We begin with a nanobody, a single-domain antibody fragment, placed against a 3-hydroxyacyl-ACP dehydratase from an unclassified member of the Bacteroidota. The target sequence may be one domain of the enzyme. Every structure and every outcome here is computed by a model that scores predicted interfaces; nothing is measured. Residues are numbered straight along each chain, not by an antibody scheme.

Target: MLINDLYKYNIISKTDSEIRASIILNKDNLIYKGHFPNIPITPGVCQILIIKEILKKELKINLMIELLSEVKFLAMHNPLEKAQIESIINYKYTDTGRISVTGLLYSDEIKYLKFKGEFK
Starting binder: QVQLVETGGGLVQPGGSLRLSCAASGFIFRLHNFGWARQVPGKGLEWVSYIYPNGNANYQDSVKGRFTISRDNAKSTVYLQMNSLKPEDTAVYYCATPLIDLDTGELEISWGQGTQVTVSS

Structure prediction before any mutation:
């Protein structure tokens, strides 16, 4: 799990269909030392996993990624430039019992990741 | 099985060009960041270039303007186009990716076996 290792989060708001969270990245995490040595970049897959872990913990369910229908990596995230970012997670249970999810990671006007997928 | 396989190395004269390929399998390629690193004789391992999933790239200062990293998501392949090669570029070149299991969150860096580039008269 990346929670309390790569990042910590706090809930800004939570409804039956939407979670908004504040995320603080650990700029000293070893993952940043294994990338480009002078420009720490949060890996794209870590960003997807952050949203999954928050949703899993807040809904108190097990989640597995079933489908990622749209994934857009927009801007590179550097925790030395911006350690605190935000997420919007929209979710809806489908007729088949799966969860339809859209996720956004951003800070102010900068969007880092948008995705749409289904979890089970 | 996760695999990264580098090809395209060889012997080239100063000023020449080579294109390295890194064929990837066993994971979802389009979600992953990739890098090239090199082992220069007498200087440990150093990163050369890095590419983000959206195609944005960074370069070590010594190769800027000469090297170009790129990716082809349809072919699950990362490339390094090396132009204006210098003897100082002689090294074993490795492709690498930080792999994260999307179900467990476990992180490891996967490396290829490397390909030799020799720039010599």
């Amino acid at each position: 799990m990346l929670i309390n290792d790569l990042y910590k989060y706090n809930i800004i708001s939570k409804t039956d269909s939407e979670i908004r969270a504040s995320i603080i990245l650990n700029k000293d995490n070893l993952i940043y030392k294994g990338h480009f040595p002078n420009i720490p970049i949060t890996p794209g897959v870590c960003q997807i996993l952050i949203i999954k872990e928050i949703l899993k913990k807040e809904l108190k369910i097990n989640l597995m990624i079933e489908l990622l229908s749209e994934v857009k990596f927009l801007a590179m995230h550097n925790p030395l430039e911006k350690a605190q970012i935000e997420s919007i997670i929209n979710y809806k249970y489908t007729d088949t019992g799966r969860i339809s999810v859209t996720g956004l990671l951003y800070s102010d006007e900068i969007k880092y990741l948008k995705f749409k997928g289904e979890f089970k | 099985q996760v695999q990264l396989v580098e090809t395209g190395g060889g012997l080239v004269q100063p000023g020449g060009s080579l294109r390295l390929s890194c064929a990837a399998s066993g994971f979802i390629f389009r979600l992953h960041n990739f890098g090239w690193a090199r082992q220069v004789p007498g200087k440990g391992l150093e990163w050369v270039s890095y590419i983000y999933p959206n195609g944005n790239a960074n370069y070590q200062d010594s190769v800027k303007g000469r090297f170009t990293i790129s990716r082809d998501n349809a072919k699950s392949t990362v490339y390094l186009q090396m132009n204006s090669l210098k003897p100082e570029d002689t090294a074993v070149y490795y492709c690498a990716t930080p792999l994260i299991d999307l179900d467990t969150g476990e992180l490891e860096i996967s490396w290829g076996q490397g390909t030799q580039v020799t720039v010599s008269s």

How does this starting design sit? All three binding loops (CDRs) take part. In CDR1, the binder's Asn33 hydrogen-bonds to the backbone of the target's Gly44, and His32 rests on target Val45. In CDR2, binder Tyr50 covers target Phe36 and Ile41, while Tyr52 lies against target Ile41, Phe73 and Met76 and hydrogen-bonds to Gln47. Pro53 also meets target Phe73, and Asn58 leans on Phe36. In CDR3, binder Ile100 touches target Val45 and Cys46, Asp103 forms a salt bridge with Lys52, and Leu107 and Ile109 reach target Ile31 and Gly34. This is the current lead, and each mutant is compared with the lead of its moment.

What happens with p.Asp103Trp + p.Thr104Tyr, two neighbours in CDR3?

Prediction: the modelled interface deteriorates sharply, and the lead stays. Asp103 had paired with target Lys52, and Thr104 had shared a backbone hydrogen bond with target Met1. The mutant has no trustworthy placement, so its new contacts cannot be read. Losing a negative charge opposite a lysine may contribute, but the two changes are not separated.

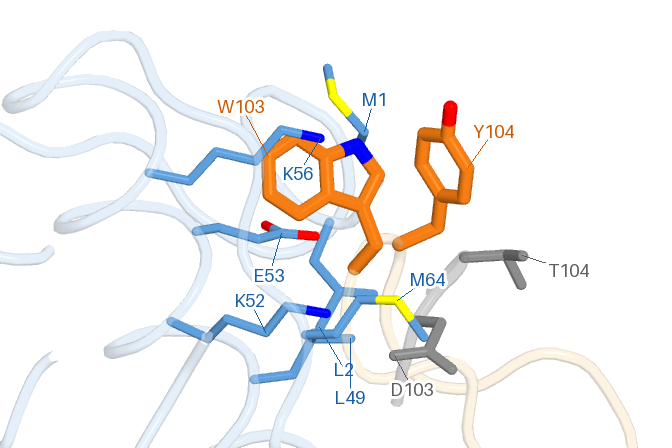
p.Asp103Trp + p.Thr104Tyr laid onto the earlier pose, with the old side chains gray, the new ones orange and target residues, including Met1, Lys52 and Met64, blue. Each close-up shows one of several predicted models, with close polar atoms joined by dashes; some don't hold up in repeat predictions, and the text doesn't count them.

And p.Tyr52Phe + p.Asn56Gln + p.Asp101Ile, two changes in CDR2 and one in CDR3?

Prediction: the modelled interface deteriorates. Phe52 keeps the old contacts with target Ile41, Phe73 and Met76 but loses the hydrogen bond to Gln47, as phenylalanine has no hydroxyl. Gln56 still touches Met76, as Asn56 did, and position 101 has no firm contact before or after. The lost hydroxyl is a plausible contributor, not a proven one, since three changes arrive together. The lead is unchanged.

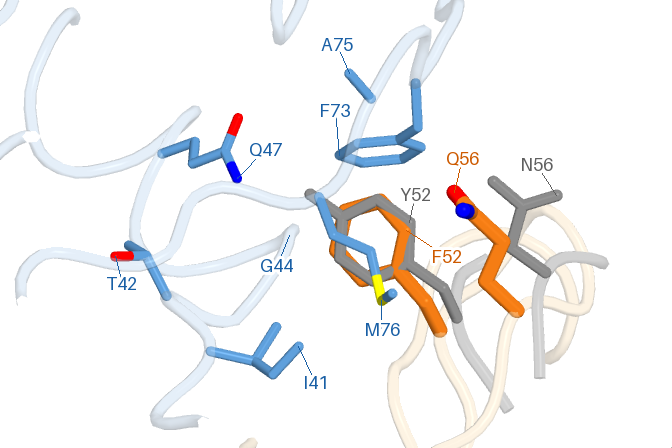
p.Tyr52Phe + p.Asn56Gln, drawn with target Ile41, Gln47, Phe73 and Met76.

Now a single change in CDR2: what does p.Pro53Thr do?

Prediction: the modelled interface deteriorates, so the lead is kept. Both Pro53 and Thr53 lie against target Phe73. Elsewhere, Asn33 loses its hydrogen bond to Gly44, while Leu31 gains contacts with target Val45. Threonine's greater polarity may suit the aromatic Phe73 less well, though the contacts alone do not settle the matter.

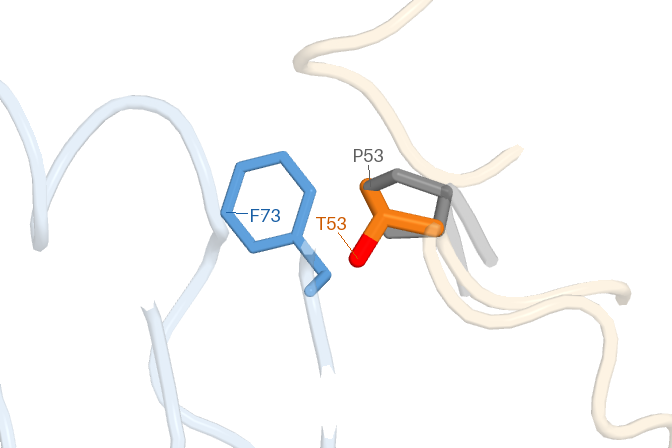
p.Pro53Thr beside target Phe73.

Turn to CDR1. What follows from p.Asn33Val?

Prediction: the modelled interface deteriorates markedly. Asn33 had hydrogen-bonded to the backbone of target Gly44; Val33 has no reliable placement to inspect. The likely reason is that valine's side chain cannot form hydrogen bonds. The current lead keeps Asn33.

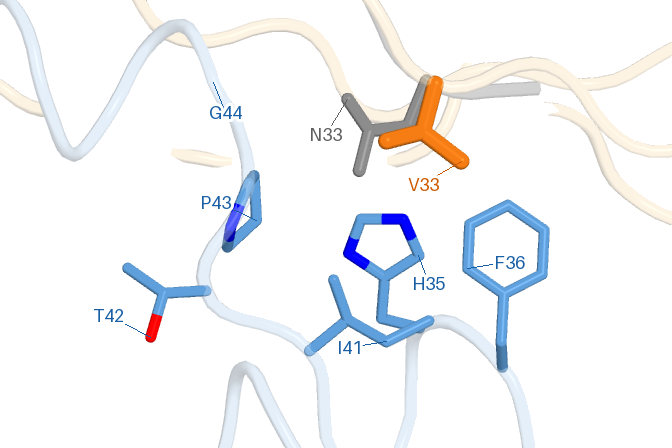
p.Asn33Val, with target Phe36, Pro43 and Gly44 among the residues drawn.

What of p.Tyr52Arg + p.Asp101Tyr + p.Leu107Val, spread over CDR2 and CDR3?

Prediction: a large loss, as the modelled interface deteriorates far below the lead, which stands. Tyr52 had met target Ile41, Phe73 and Met76, Asp101 had made only marginal contact with Leu49, and Leu107 had rested on Ile31. No dependable pose replaces these. A charged arginine probably fits poorly among target residues that are mostly nonpolar, but the set cannot be divided into separate effects.

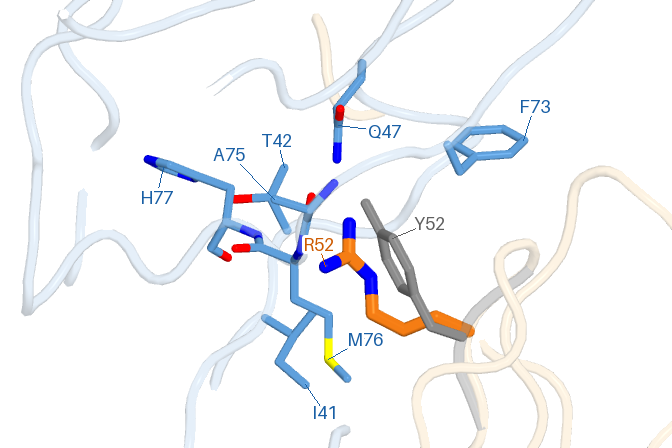
p.Tyr52Arg laid onto the earlier pose, near target Ile41, Gln47, Phe73 and Met76.

Back to position 33: what does p.Asn33Tyr bring?

Prediction: the modelled interface deteriorates, and the lead remains. The hydrogen bond from Asn33 to the backbone of target Gly44 is no longer seen in any credible pose. Tyrosine can hydrogen-bond, so its much larger size is the likelier problem.

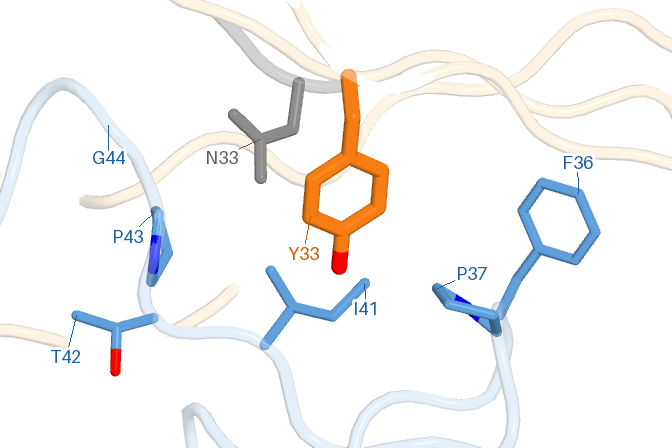
p.Asn33Tyr, with target Phe36, Pro43 and Gly44 among the residues drawn.

And p.Tyr52Ser, alone in CDR2?

Prediction: the modelled interface deteriorates severely. Tyr52 had covered target Ile41, Phe73 and Met76 and bonded to Gln47, whereas the model cannot place Ser52 convincingly. Serine is small and has no aromatic ring, which probably leaves this nonpolar surface uncovered. Tyr52 stays in the lead.

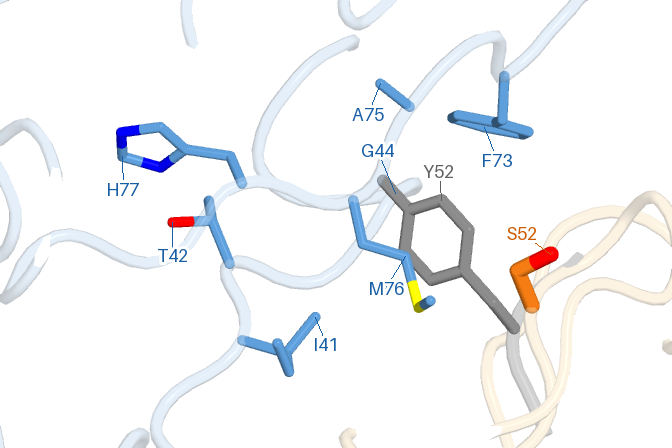
p.Tyr52Ser beside target Ile41, Phe73 and Met76.

What does p.Asn58Glu + p.Asp103Ile do, one change in CDR2 and one in CDR3?

Prediction: again the modelled interface deteriorates by a wide margin, and nothing is carried forward. Asn58 had touched target Phe36, and Asp103 had paired with Lys52 and met Met64. The mutant's pose is too uncertain to show what replaces them. A charge added near Phe36 and a charge removed opposite Lys52 could both hurt; their shares are unknown.

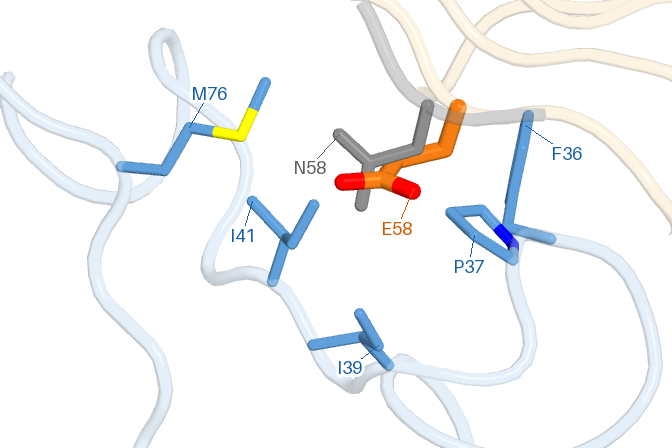
p.Asn58Glu, drawn with target Phe36, Ile39, Ile41 and Met76.

Consider p.Tyr50Arg + p.Pro53Asn + p.Asp103Lys. Where does that lead?

Prediction: the modelled interface deteriorates, leaving the lead in place. Tyr50 had covered target Phe36 and Ile41, Pro53 had met Phe73, and Asp103 had paired with Lys52. No new contact can be trusted. Lys103 would put like charges together at Lys52, one possible cause among three changes.

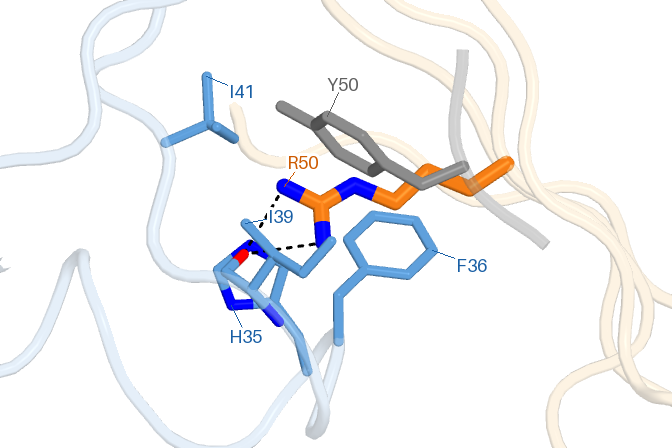
p.Tyr50Arg beside target His35, Phe36, Ile39 and Ile41.

What about p.Asn58Tyr + p.Ile100Val, in CDR2 and CDR3?

Prediction: the modelled interface improves, and this mutant becomes the current lead. Asn58 had leaned on target Phe36; Tyr58 reaches Ile39 and Met76 instead. Val100 keeps Val45 and exchanges Cys46 for Leu49. The larger aromatic ring plausibly covers nonpolar surface better, but the gain belongs to the pair.

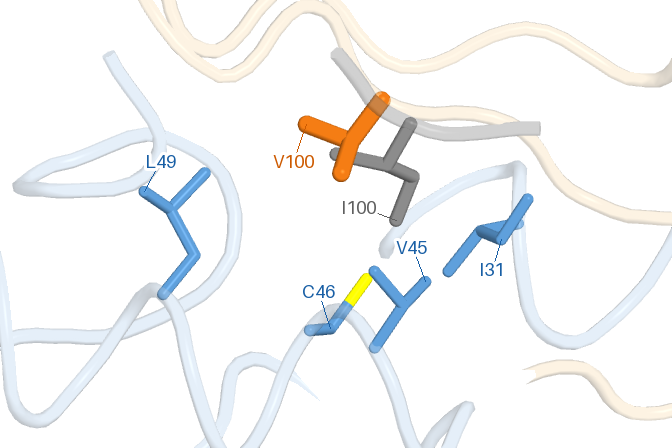
p.Ile100Val, with target Ile31, Val45, Cys46 and Leu49.

On this new lead, what does p.Asn33Asp do in CDR1?

Prediction: the modelled interface improves, and Asp33 is carried forward. Asn33 had touched target Pro43 and hydrogen-bonded to the backbone of Gly44. Asp33 keeps both, and adds contact with Gly44 itself and a hydrogen bond to the backbone of Val45. Aspartate is close to asparagine in size and still bonds to the backbone, which may explain why it is accepted here. Some contacts of Arg30 and Leu31 are lost.

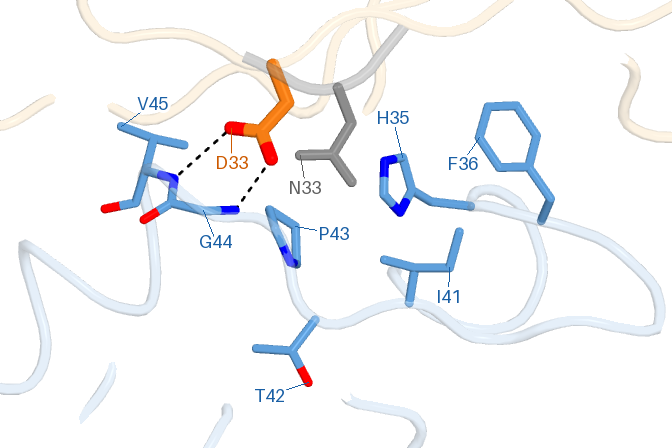
p.Asn33Asp beside target Pro43, Gly44 and Val45.

What if p.Asp103Trp is now made alone?

Prediction: the modelled interface deteriorates, so Asp103 stays in the lead. In this lead Asp103 only grazes target Lys52, and Trp103 finds no lasting contact at all. Losing a charge that suits lysine may matter, though so slight a contact explains little.

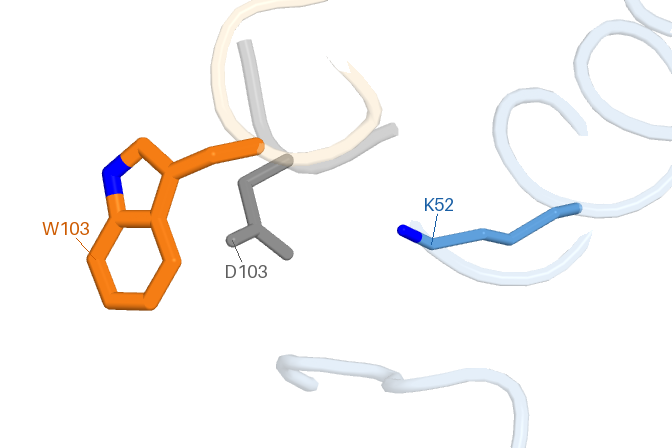
p.Asp103Trp near target Lys52.

And p.Tyr50Asn + p.Asn56Pro + p.Ile109Phe, across CDR2 and CDR3?

Prediction: the modelled interface deteriorates, and the lead is retained. Tyr50 had bonded to target His35 and covered Phe36 and Ile41; Asn50 keeps only Phe36. Pro56 gives up Asn56's hydrogen bond to the backbone of Phe73, while Phe109 touches the same residues as Ile109. The smaller, non-aromatic Asn50 is a reasonable suspect, but the changes are not tested apart.

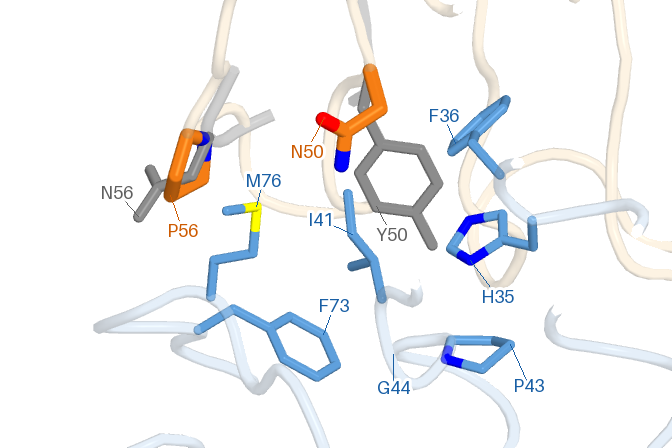
p.Tyr50Asn + p.Asn56Pro, with target His35, Phe36, Ile41 and Phe73 among the residues drawn.

Next, p.His32Tyr + p.Pro53Ile + p.Tyr58Phe: one change in CDR1 and two in CDR2. What results?

Prediction: the modelled interface improves, and all three changes enter the current lead. Tyr32 rests on target Val45, as His32 did. Ile53 keeps Phe73 and adds Val71; Phe58 keeps Met76 and adds Ala75. Asp33 loses some contacts but still bonds to the backbone of Gly44. More nonpolar side chains against nonpolar residues may help, with no single change earning the credit.

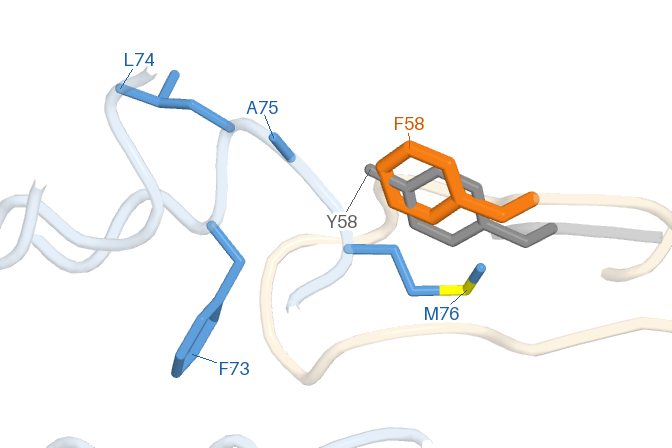
p.Tyr58Phe beside target Phe73, Leu74, Ala75 and Met76.

What, then, does p.Phe58Arg do to this lead?

Prediction: the modelled interface deteriorates heavily, and Phe58 is kept. Phe58 had covered target Ala75 and Met76; Arg58 makes only a marginal contact with Ile39. Framework residue Trp47 also loses its backbone hydrogen bond to Asn38 and its contact with Ile41. Arginine's charge is probably a poor match for this nonpolar patch.

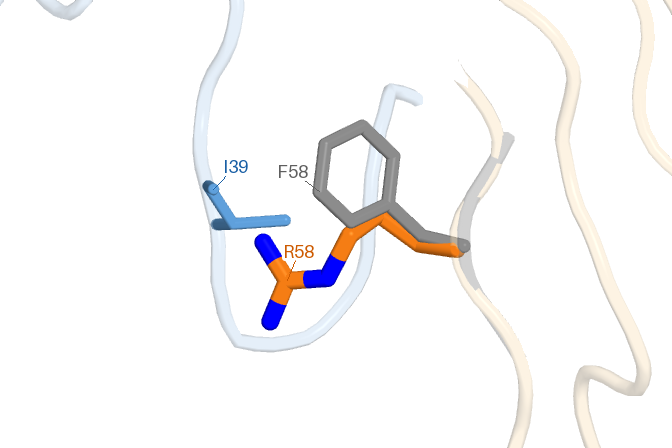
p.Phe58Arg near target Ile39, with the old binder laid onto the new pose.

The overall best is therefore the mutant with p.His32Tyr + p.Pro53Ile + p.Tyr58Phe, built on the earlier gains at positions 33, 58 and 100. Its modelled interface is far better than that of the starting design, and its pose is predicted with confidence.

Final binder: QVQLVETGGGLVQPGGSLRLSCAASGFIFRLYDFGWARQVPGKGLEWVSYIYINGNAFYQDSVKGRFTISRDNAKSTVYLQMNSLKPEDTAVYYCATPLVDLDTGELEISWGQGTQVTVSS

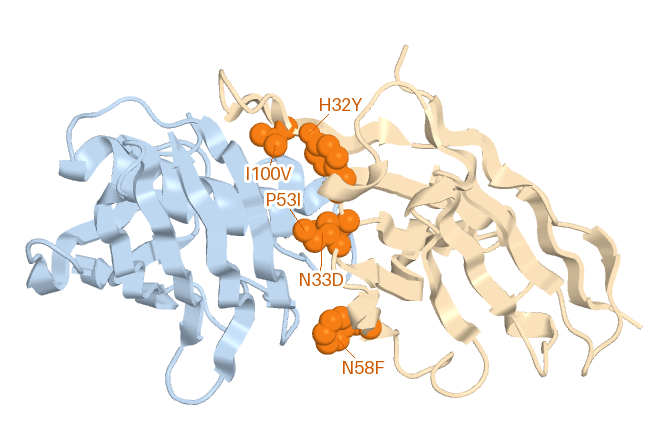
The whole final complex, with the target pale blue, the binder pale orange and the side chains that differ from the start shown as orange spheres.

What does this target want from a binder? The predictions favor a compact side chain at position 33 that can hydrogen-bond to the backbone of target Gly44: Asp does best, Asn serves, and Val and Tyr fail. At 52 they favor Tyr against target Phe73 and Met76; Ser alone is very costly, and Phe and Arg appear only in losing combinations. Position 58 suits an aromatic residue near Met76, with Tyr and Phe both in improving sets. Arg alone does great harm there, and Glu falls within a losing pair.

At 53, nonpolar Pro or Ile looks better suited to target Phe73 than Thr, while Asn is tested only in company. Keeping Tyr50 over target His35, Phe36 and Ile41, and Asn56 bonded to the Phe73 backbone, is sensible but less certain, as their replacements come only in groups. Val100 and Tyr32, both against target Val45, likewise belong to winning sets without individual proof. Asp103 is worth keeping, since Trp alone lowers the prediction, even though its contact with Lys52 fades in later leads. Above all, avoid placing charge against the nonpolar patch around Ile39, Ala75 and Met76, and avoid bulk or a purely nonpolar side chain at position 33. Whether any of these designs truly binds remains unknown.